The target is the ribosomal silencing factor RsfS from Bacillota: MDTENFKNEIVEVLKEKKAKDLISIEVRDVTTLTDYFVICTGTSDRHRKSMADDVQEKAEALGMTVSMPVEGYNQSKWILIDCMDVVVNIFEKETRSRYNLEKLWSDGVLEEIRENNKEEKK

The starting binder is a 119-residue nanobody: QVQLQESGGGLVQAGGSLRLSCAASERISDFLIMGWYRQAPGKEREFVATIFYSGPKDYADSVKGRFTISRDNAKNTVYLQMNSLKPEDTAVYYCAAAKRRGGTVDDYWGQGTQVTVSS

Computed backbone of the complex, before any changes:
């Protein structure tokens, strides 16, 4: 699976989990660290952990190996899931503003992921 | 246990310069982000500058062009060069660092160093 398609699969998981302020930043031409940063906000410890669990499950189902601690991330204000070519960051709101990765990586190609409108879902 | 120790604060005249240092008890190449925050009396702590381990830097608008963040991995130290200081820069300056621990990132803070800019 190519990296853009993998990033899109991860973004869809986060959209379904109602991640707030979900964005991606393509950084392939800016740094060698990864191809994409995916960044979002979770509204509670439980929400952030639930999103992280689903991202990890999806990445593993797509054949990726991800490194997650056995303990500790269920209370974290910043969860980082390293899928090599895609790095996912799930923040608490104040912590996200503190580090402001969007501004730090502003030379990348930003995509804001729109939430669903107030339309009924099938 | 990560420990951060600030130094280099003091009293300086407006227009002057200071360099703050933040020495870490572990290799700073192991930190994802290091940065400086400040708190003036009666105000909330505010962002000043950050440096990402791969090189990118960010600054608050109020200090752009006057302050420069840098690091020296060999000395395990992050610096804040503060030029053209103004009385409104008076604050306690805190060093902060974010270190990845598996699937989480943890924050560490120093004790702070006082910077006082007189007119």
């Amino acid at each position: 699976m190519d990296t853009e398609n993998f990033k899109n699969e991860i973004v869809e998981v986060l959209k379904e989990k109602k991640a707030k302020d979900l964005i991606s930043i393509e950084v392939r031409d800016v740094t060698t660290l990864t191809d994409y940063f995916v960044i979002c906000t979770g509204t509670s410890d439980r929400h952030r952990k639930s999103m992280a669990d689903d991202v990890q499950e999806k990445a593993e189902a797509l054949g990726m190996t991800v490194s997650m601690p056995v303990e500790g991330y269920n209370q974290s204000k910043w969860i980082l899931i390293d899928c090599m070519d895609v790095v996912v960051n799930i923040f608490e709101k104040e912590t996200r503003s503190r580090y402001n990765l969007e501004k730090l990586w502003s030379d990348g190609v930003l995509e804001e992921i729109r939430e669903n409108n107030k339309e009924e879902k099938k | 246990q990560v420990q951060l120790q600030e130094s280099g604060g003091g009293l300086v005249q407006a227009g002057g310069s200071l360099r703050l240092s933040c020495a870490a008890s572990e290799r700073i190449s192991d930190f994802l982000i290091m940065g400086w925050y400040r708190q003036a009396p009666g105000k909330e702590r505010e962002f000043v500058a950050t440096i990402f381990y791969s090189g990118p830097k960010d600054y608050a608008d109020s200090v752009k062009g006057r302050f420069t963040i840098s690091r020296d991995n060999a000395k395990n130290t992050v610096y804040l060069q503060m030029n053209s200081l103004k009385p409104e820069d008076t604050a306690v300056y805190y060093c902060a660092a974010a270190k990845r621990r598996g699937g989480t990132v943890d924050d560490y803070w120093g004790q702070g160093t006082q910077v006082t800019v007189s007119s």

The site on RsfS combines a strand surface carrying W78, L80 and D82 with a helical stretch carrying R98, Y99, L101, K103, L104 and W105, next to the loop residue L33. The nanobody's CDR3 pairs backbone to backbone with the strand, CDR1 rests on target W78, L80 and Y99, and CDR2 covers the patch around target L104 and W105.

Numbering is sequential along each chain and follows no antibody scheme. All structures and effects come from comparing computed models of the complex, and none is measured. Each mutant is made from the best design so far, called the template, and compared with it.

## Mutant 1: V105Y

Binder V105, in CDR3, makes a backbone hydrogen bond with target W78 and lies against W78 and L80. With tyrosine here, predicted binding goes down sharply. No reliable pose emerges, but the large ring probably does not fit where the two backbones pair.

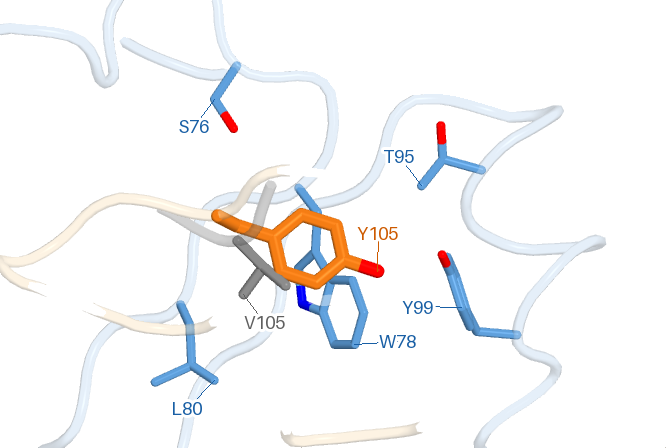
V105Y overlaid on the template's pose near target W78, L80 and Y99, with the old side chain gray, the new one orange and target residues blue. Throughout, dashed lines are the polar contacts of just the one model drawn; the discussion ignores those that don't recur across predictions.

## Mutant 2: P56R

Binder P56, in CDR2, rests on target L104 and W105. For the P56R mutant, the modelled strength of binding persists, and the template is kept. Arginine retains both contacts, hydrogen-bonds to the backbone of L104 and forms a salt bridge with target D107. The cost of desolvating and ordering a flexible side chain may cancel these additions.

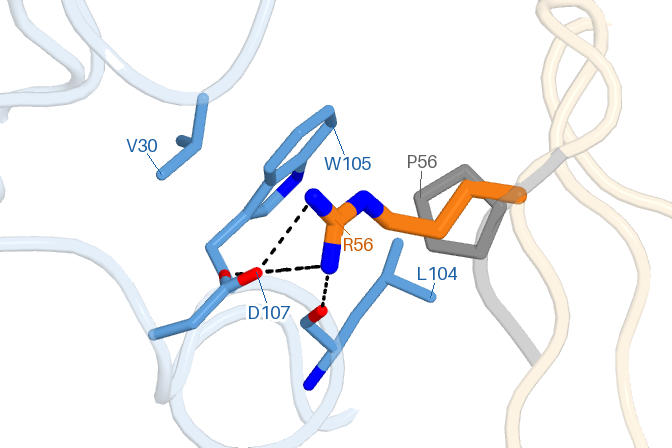
P56R beside target L104, W105 and D107.

## Mutant 3: P56L and V105A

The binder is changed by P56L, over target L104 and W105, and V105A, over target W78 and L80. What follows is a large predicted impairment, with no dependable pose. Alanine probably leaves the strand poorly covered, although the two mutations cannot be separated here.

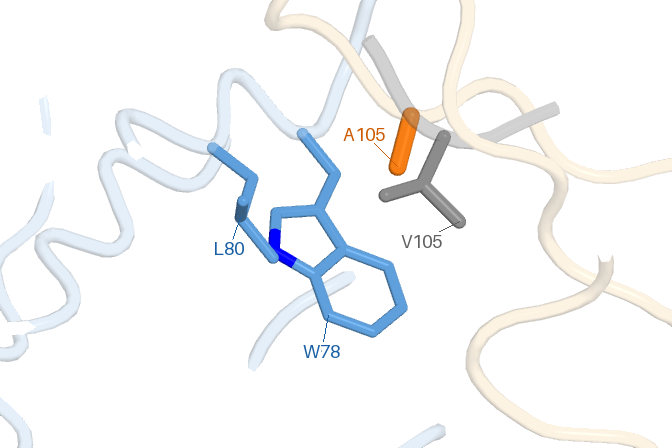
V105A beside target W78 and L80.

## Mutant 4: S54W and V105M

Binder S54 touches target L33, while V105 sits on the strand at target W78 and L80. In the mutant with tryptophan and methionine at these positions, predicted recognition is far poorer. The binder cannot be placed with confidence. Both side chains grow, so crowding at either site is plausible.

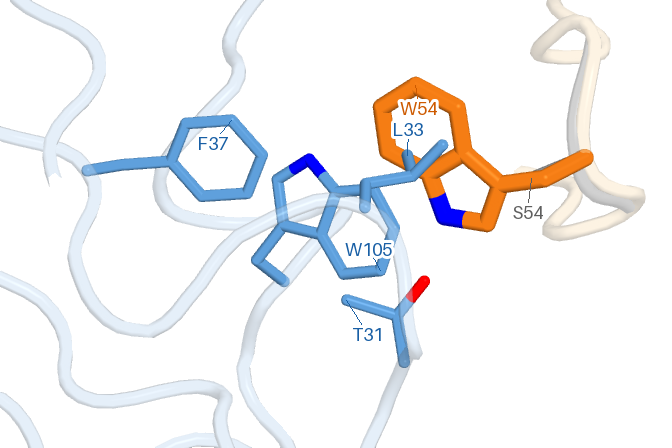
S54W overlaid on the template's pose near target T31, L33, F37 and W105.

## Mutant 5: I33L

Binder I33, in CDR1, lies against the rings of target W78 and Y99. On changing it to leucine, expected binding goes down, and the pose becomes uncertain. Since the two residues match in size and are similarly hydrophobic, the position of the branch probably matters.

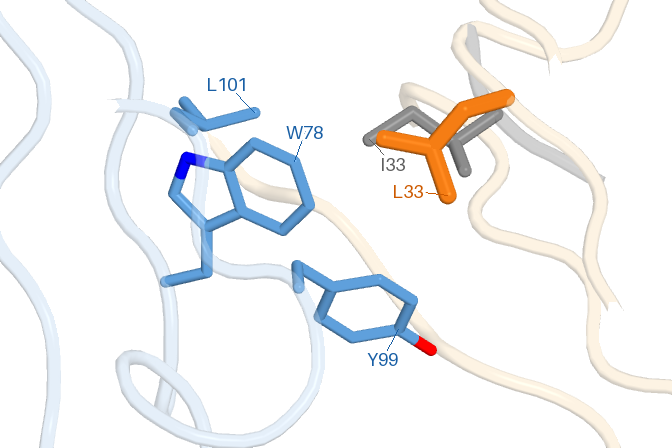
Binder mutation I33L near target W78, Y99 and L101.

## Mutant 6: L32F and A98T

Binder L32 contacts target W78 and L80, and binder A98 contacts target W78 and Y99. For the L32F/A98T mutant, computed binding strength shrinks greatly. No trustworthy pose remains to inspect. Both mutations add bulk around W78, where there may be little spare room.

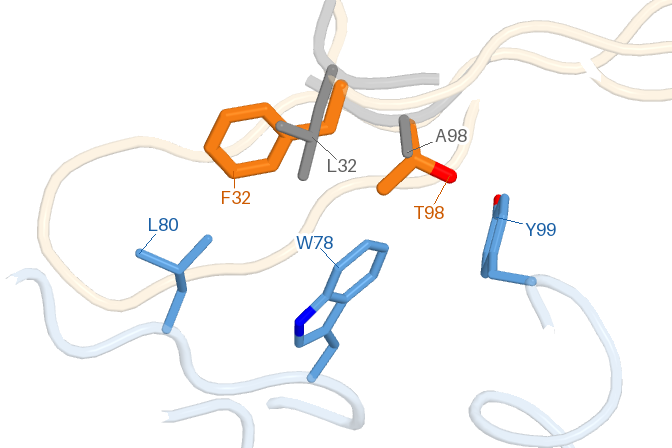
L32F and A98T overlaid on the template's pose near target W78, L80 and Y99.

## Mutant 7: S54L and G102I

The binder is changed by S54L, next to target L33, and G102I, at a glycine that only grazes target P69 and L80. The predicted result is severe impairment, without a settled pose. Leucine may crowd its neighbours, or isoleucine may disfavor a CDR3 turn that glycine allows.

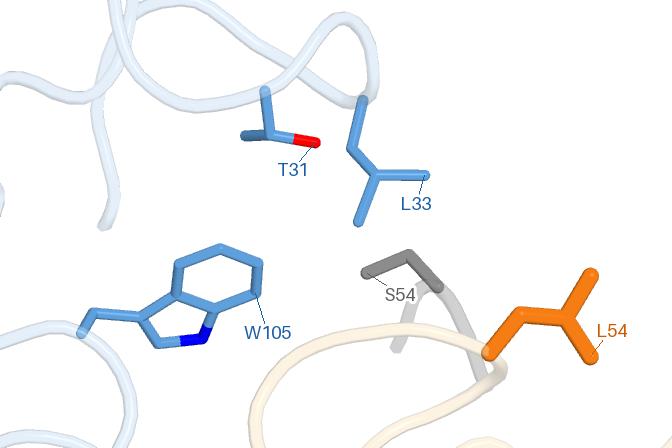
S54L overlaid on the template's pose near target T31, L33 and W105.

## Mutant 8: T104Y and V105N

Binder T104 leans on target Y73 and S76, and its neighbour V105 covers target W78 and L80. In the T104Y/V105N mutant, modelled recognition is much poorer, and the contacts cannot be read reliably. Polar asparagine seems ill suited to the hydrophobic strand surface, though tyrosine's bulk could also contribute.

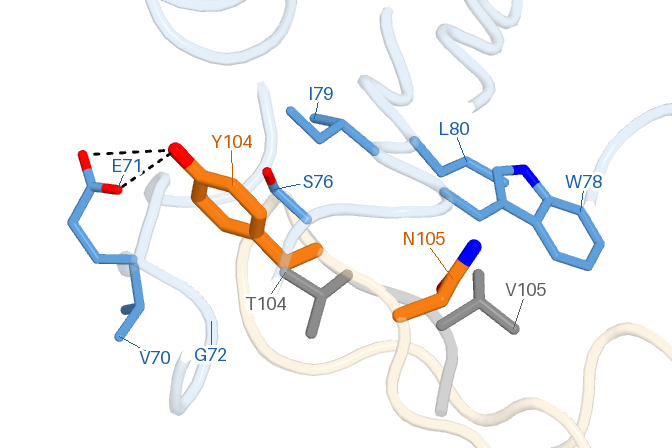
T104Y and V105N near target V70, S76, W78 and L80.

## Mutant 9: A98T

Binder A98, whose methyl group meets target W78 and Y99, is now mutated alone. With threonine, predicted binding drops steeply and no clear pose is found. The space by these rings appears too tight or too nonpolar for it. This mutation could account for mutant 6, leaving the effect of L32F unknown.

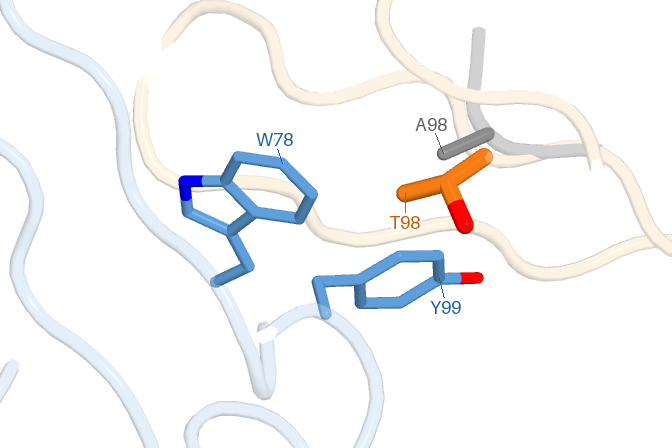
A98T overlaid on the template's pose near target W78 and Y99.

## Mutant 10: R100Y and G103W

Binder R100 lies across target L80 and forms a salt bridge with D82, while binder G103 shares a backbone hydrogen bond with L80. For the R100Y/G103W mutant, expected binding strength shrinks markedly. The pose is unresolved, but tyrosine cannot supply the charge, and tryptophan may disturb the backbone pairing.

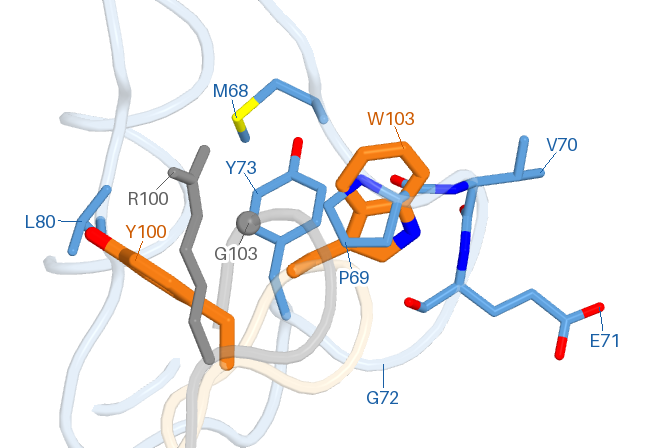
G103W and R100Y overlaid on the template's pose near target M68, V70, Y73 and L80.

## Mutant 11: D107E

The binder is changed by D107E, at a CDR3 aspartate that forms a salt bridge with target R98 and both touches and hydrogen-bonds to target Y99. What follows is a predicted enhancement of binding, and this mutant becomes the template.

Glutamate keeps those interactions and also packs against R98. Its extra methylene probably lets the same charge reach its partners more comfortably.

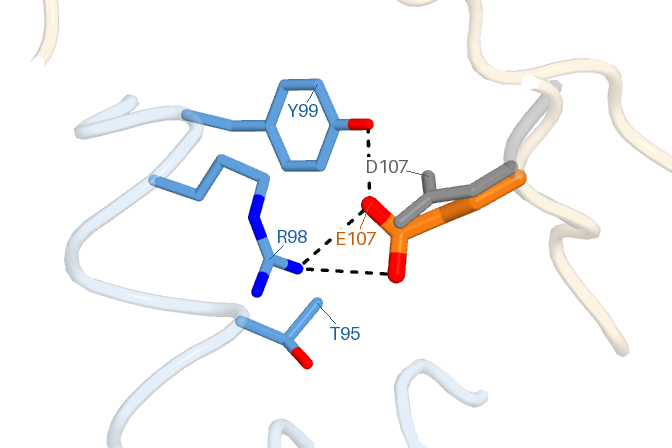
Binder mutation D107E near target T95, R98 and Y99.

## Mutant 12: F52S and S54A

Binder F52 contacts target L33, L101, L104 and W105, and binder S54 touches L33. In the F52S/S54A mutant, predicted recognition is better, and both mutations join D107E in the template.

Serine only brushes target L104 and W105, while alanine touches W105 as well as L33. The contacts alone do not explain why losing a well-connected ring is acceptable. Its removal may let CDR2 settle better, or alanine may suit the hydrophobic patch, but neither mutation is tested alone.

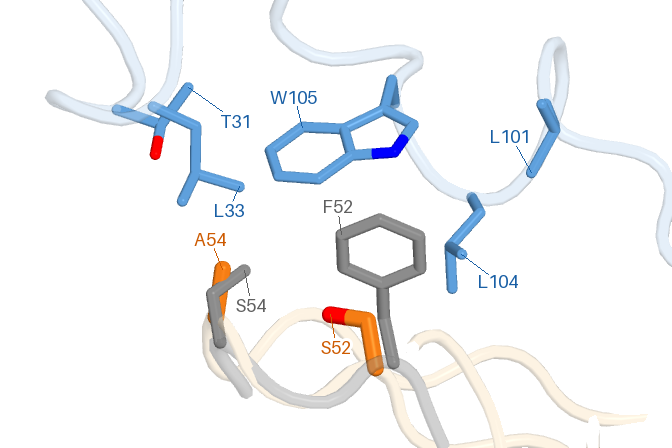
F52S and S54A near target L33, L101, L104 and W105.

## Mutant 13: R100F and V105M

Binder R100 contacts target L80 and D82, and V105 lies on target W78 and L80. With phenylalanine and methionine in their places, computed binding goes down sharply.

Phenylalanine keeps L80 but loses the salt bridge, while methionine preserves valine's contacts. Other contacts shift: target W78 exchanges binder L32 for I33, and target V70 loses binder T104 but gains a backbone hydrogen bond with G102. The missing charge and this repacking may both be costly.

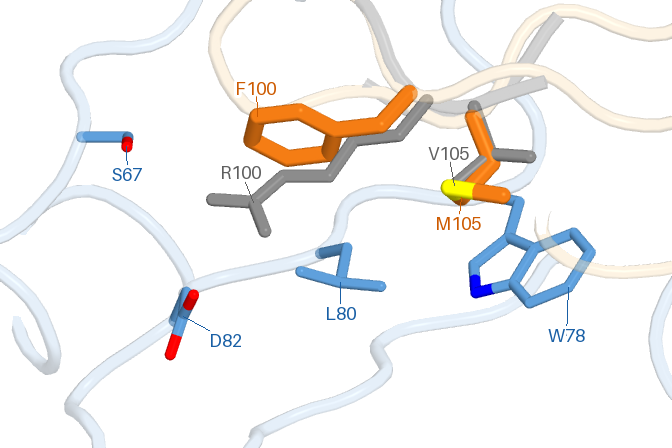
V105M and R100F near target W78, L80 and D82.

## Mutant 14: R100F and T104N

R100F again replaces the partner of target D82, and T104N replaces a threonine touching target V70, Y73 and S76. For this mutant, predicted binding strength shrinks.

Phenylalanine contacts only L80, asparagine trades its packing for a hydrogen bond to S76, and binder R101 loses its bond to target E71. The salt bridge is a likely loss common to this mutant and the previous one, whose larger decline suggests a further cost from V105M.

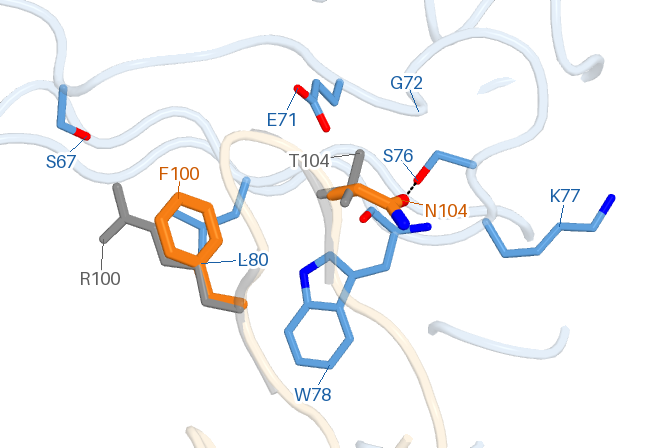
T104N and R100F near target E71, S76, W78 and L80.

## Mutant 15: F31I and R101G

The binder is changed by F31I, at a CDR1 position without lasting target contact, and R101G, at an arginine that touches target V70 and hydrogen-bonds to the backbone of E71. Essentially no net effect is predicted, and the template stays.

Neither new residue holds a target contact, and binder T104 also leaves V70. These peripheral interactions seem to contribute little.

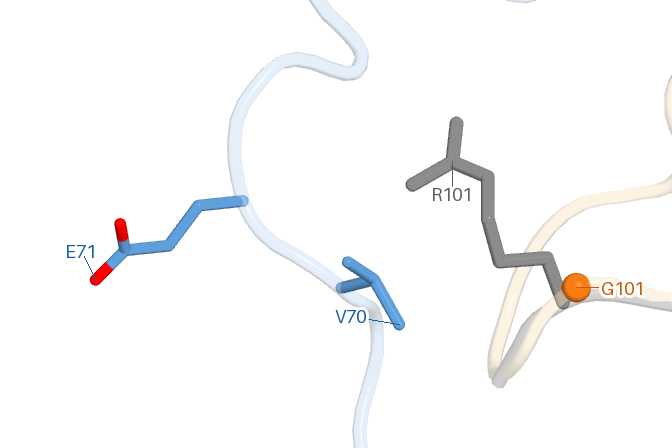
R101G beside target V70 and E71.

## Mutant 16: P56L and R101S

Binder P56 rests on target L104 and W105, and R101 reaches target V70 and E71. In the P56L/R101S mutant, modelled recognition is far poorer.

Leucine keeps proline's partners, while serine has no stable one. Packing is also lost between binder A54, R100 and T104 and target L33, D82 and V70, respectively. Since R101 is dispensable in mutant 15, suspicion falls on leucine. Its branched shape may matter more than its size, as the starting design tolerates arginine here.

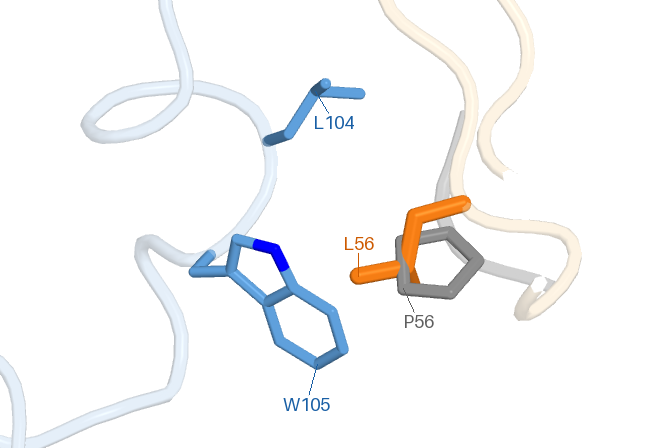
P56L beside target L104 and W105.

## Mutant 17: P56L and E107D

P56L, over target L104 and W105, is combined with E107D, which shortens the binder's link to target R98 and Y99. Predicted binding goes down a long way, and no reliable pose results. Undoing the gain of mutant 11 probably contributes, and leucine may add to the loss.

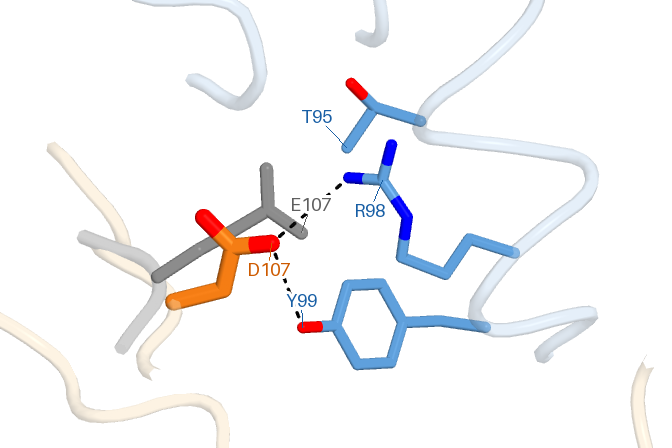
E107D near target T95, R98 and Y99.

## Mutant 18: R100P and V105A

Binder R100 pairs with target D82, and V105 covers target W78 and L80. For the R100P/V105A mutant, expected binding strength shrinks greatly, leaving the pose in doubt. Proline removes the charge and constrains the backbone, while alanine offers less hydrophobic surface. Either could loosen CDR3 from the strand.

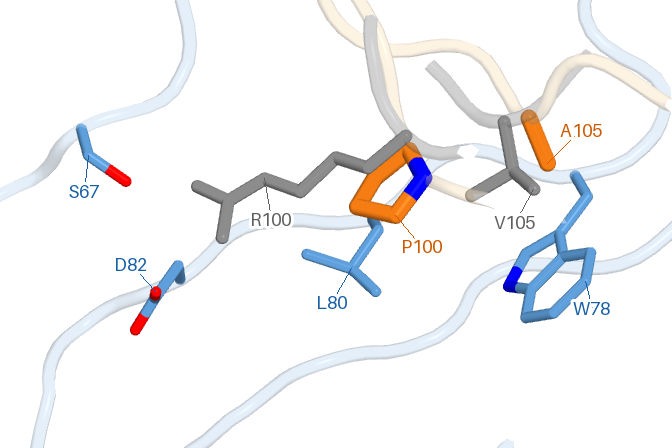
R100P and V105A near target W78, L80 and D82.

## What RsfS wants from a binder

The best design carries F52S, S54A and D107E, has a confidently modelled interface, and is predicted to bind far better than the start: QVQLQESGGGLVQAGGSLRLSCAASERISDFLIMGWYRQAPGKEREFVATISYAGPKDYADSVKGRFTISRDNAKNTVYLQMNSLKPEDTAVYYCAAAKRRGGTVDEYWGQGTQVTVSS

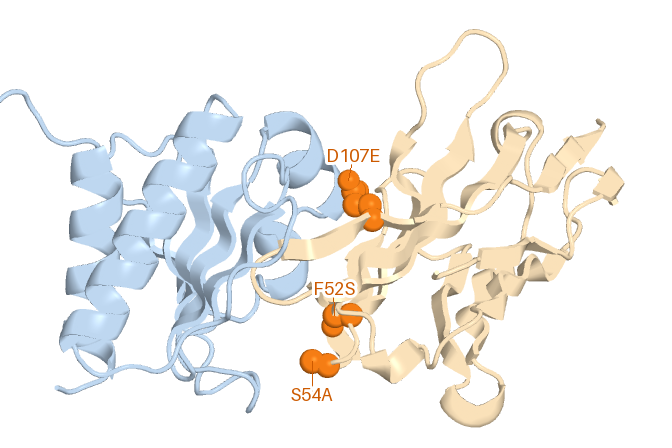
The final complex, with the target pale blue, the binder pale orange and the side chains that differ from the start as orange spheres.

Along the target's strand, the predictions favor a CDR3 that pairs its backbone through G103 and V105, lays a compact valine on target W78 and L80, and offers R100 to target D82. Around target W78 and Y99, they favor closely fitted nonpolar residues, with isoleucine preferred to leucine at binder position 33 and alanine to threonine at 98.

On the helical side, they favor glutamate over aspartate at binder position 107, facing target R98 and Y99. Over target L33, L104 and W105, they favor the small pair S52 and A54, alongside P56. Binder Y37 and W109 also contact target R98, and binder D58 and Y59 engage target K103, though none of these is varied.

The changes to avoid are tyrosine at binder position 105 and even modest reshaping at 33 or 98. Every combination that replaces V105 or R100, puts a bulky residue at 54, or introduces leucine at 56 is also predicted to bind worse, although individual blame is less certain. Extra polar contacts at the rim, from arginine at 56 or 101, bring little predicted benefit.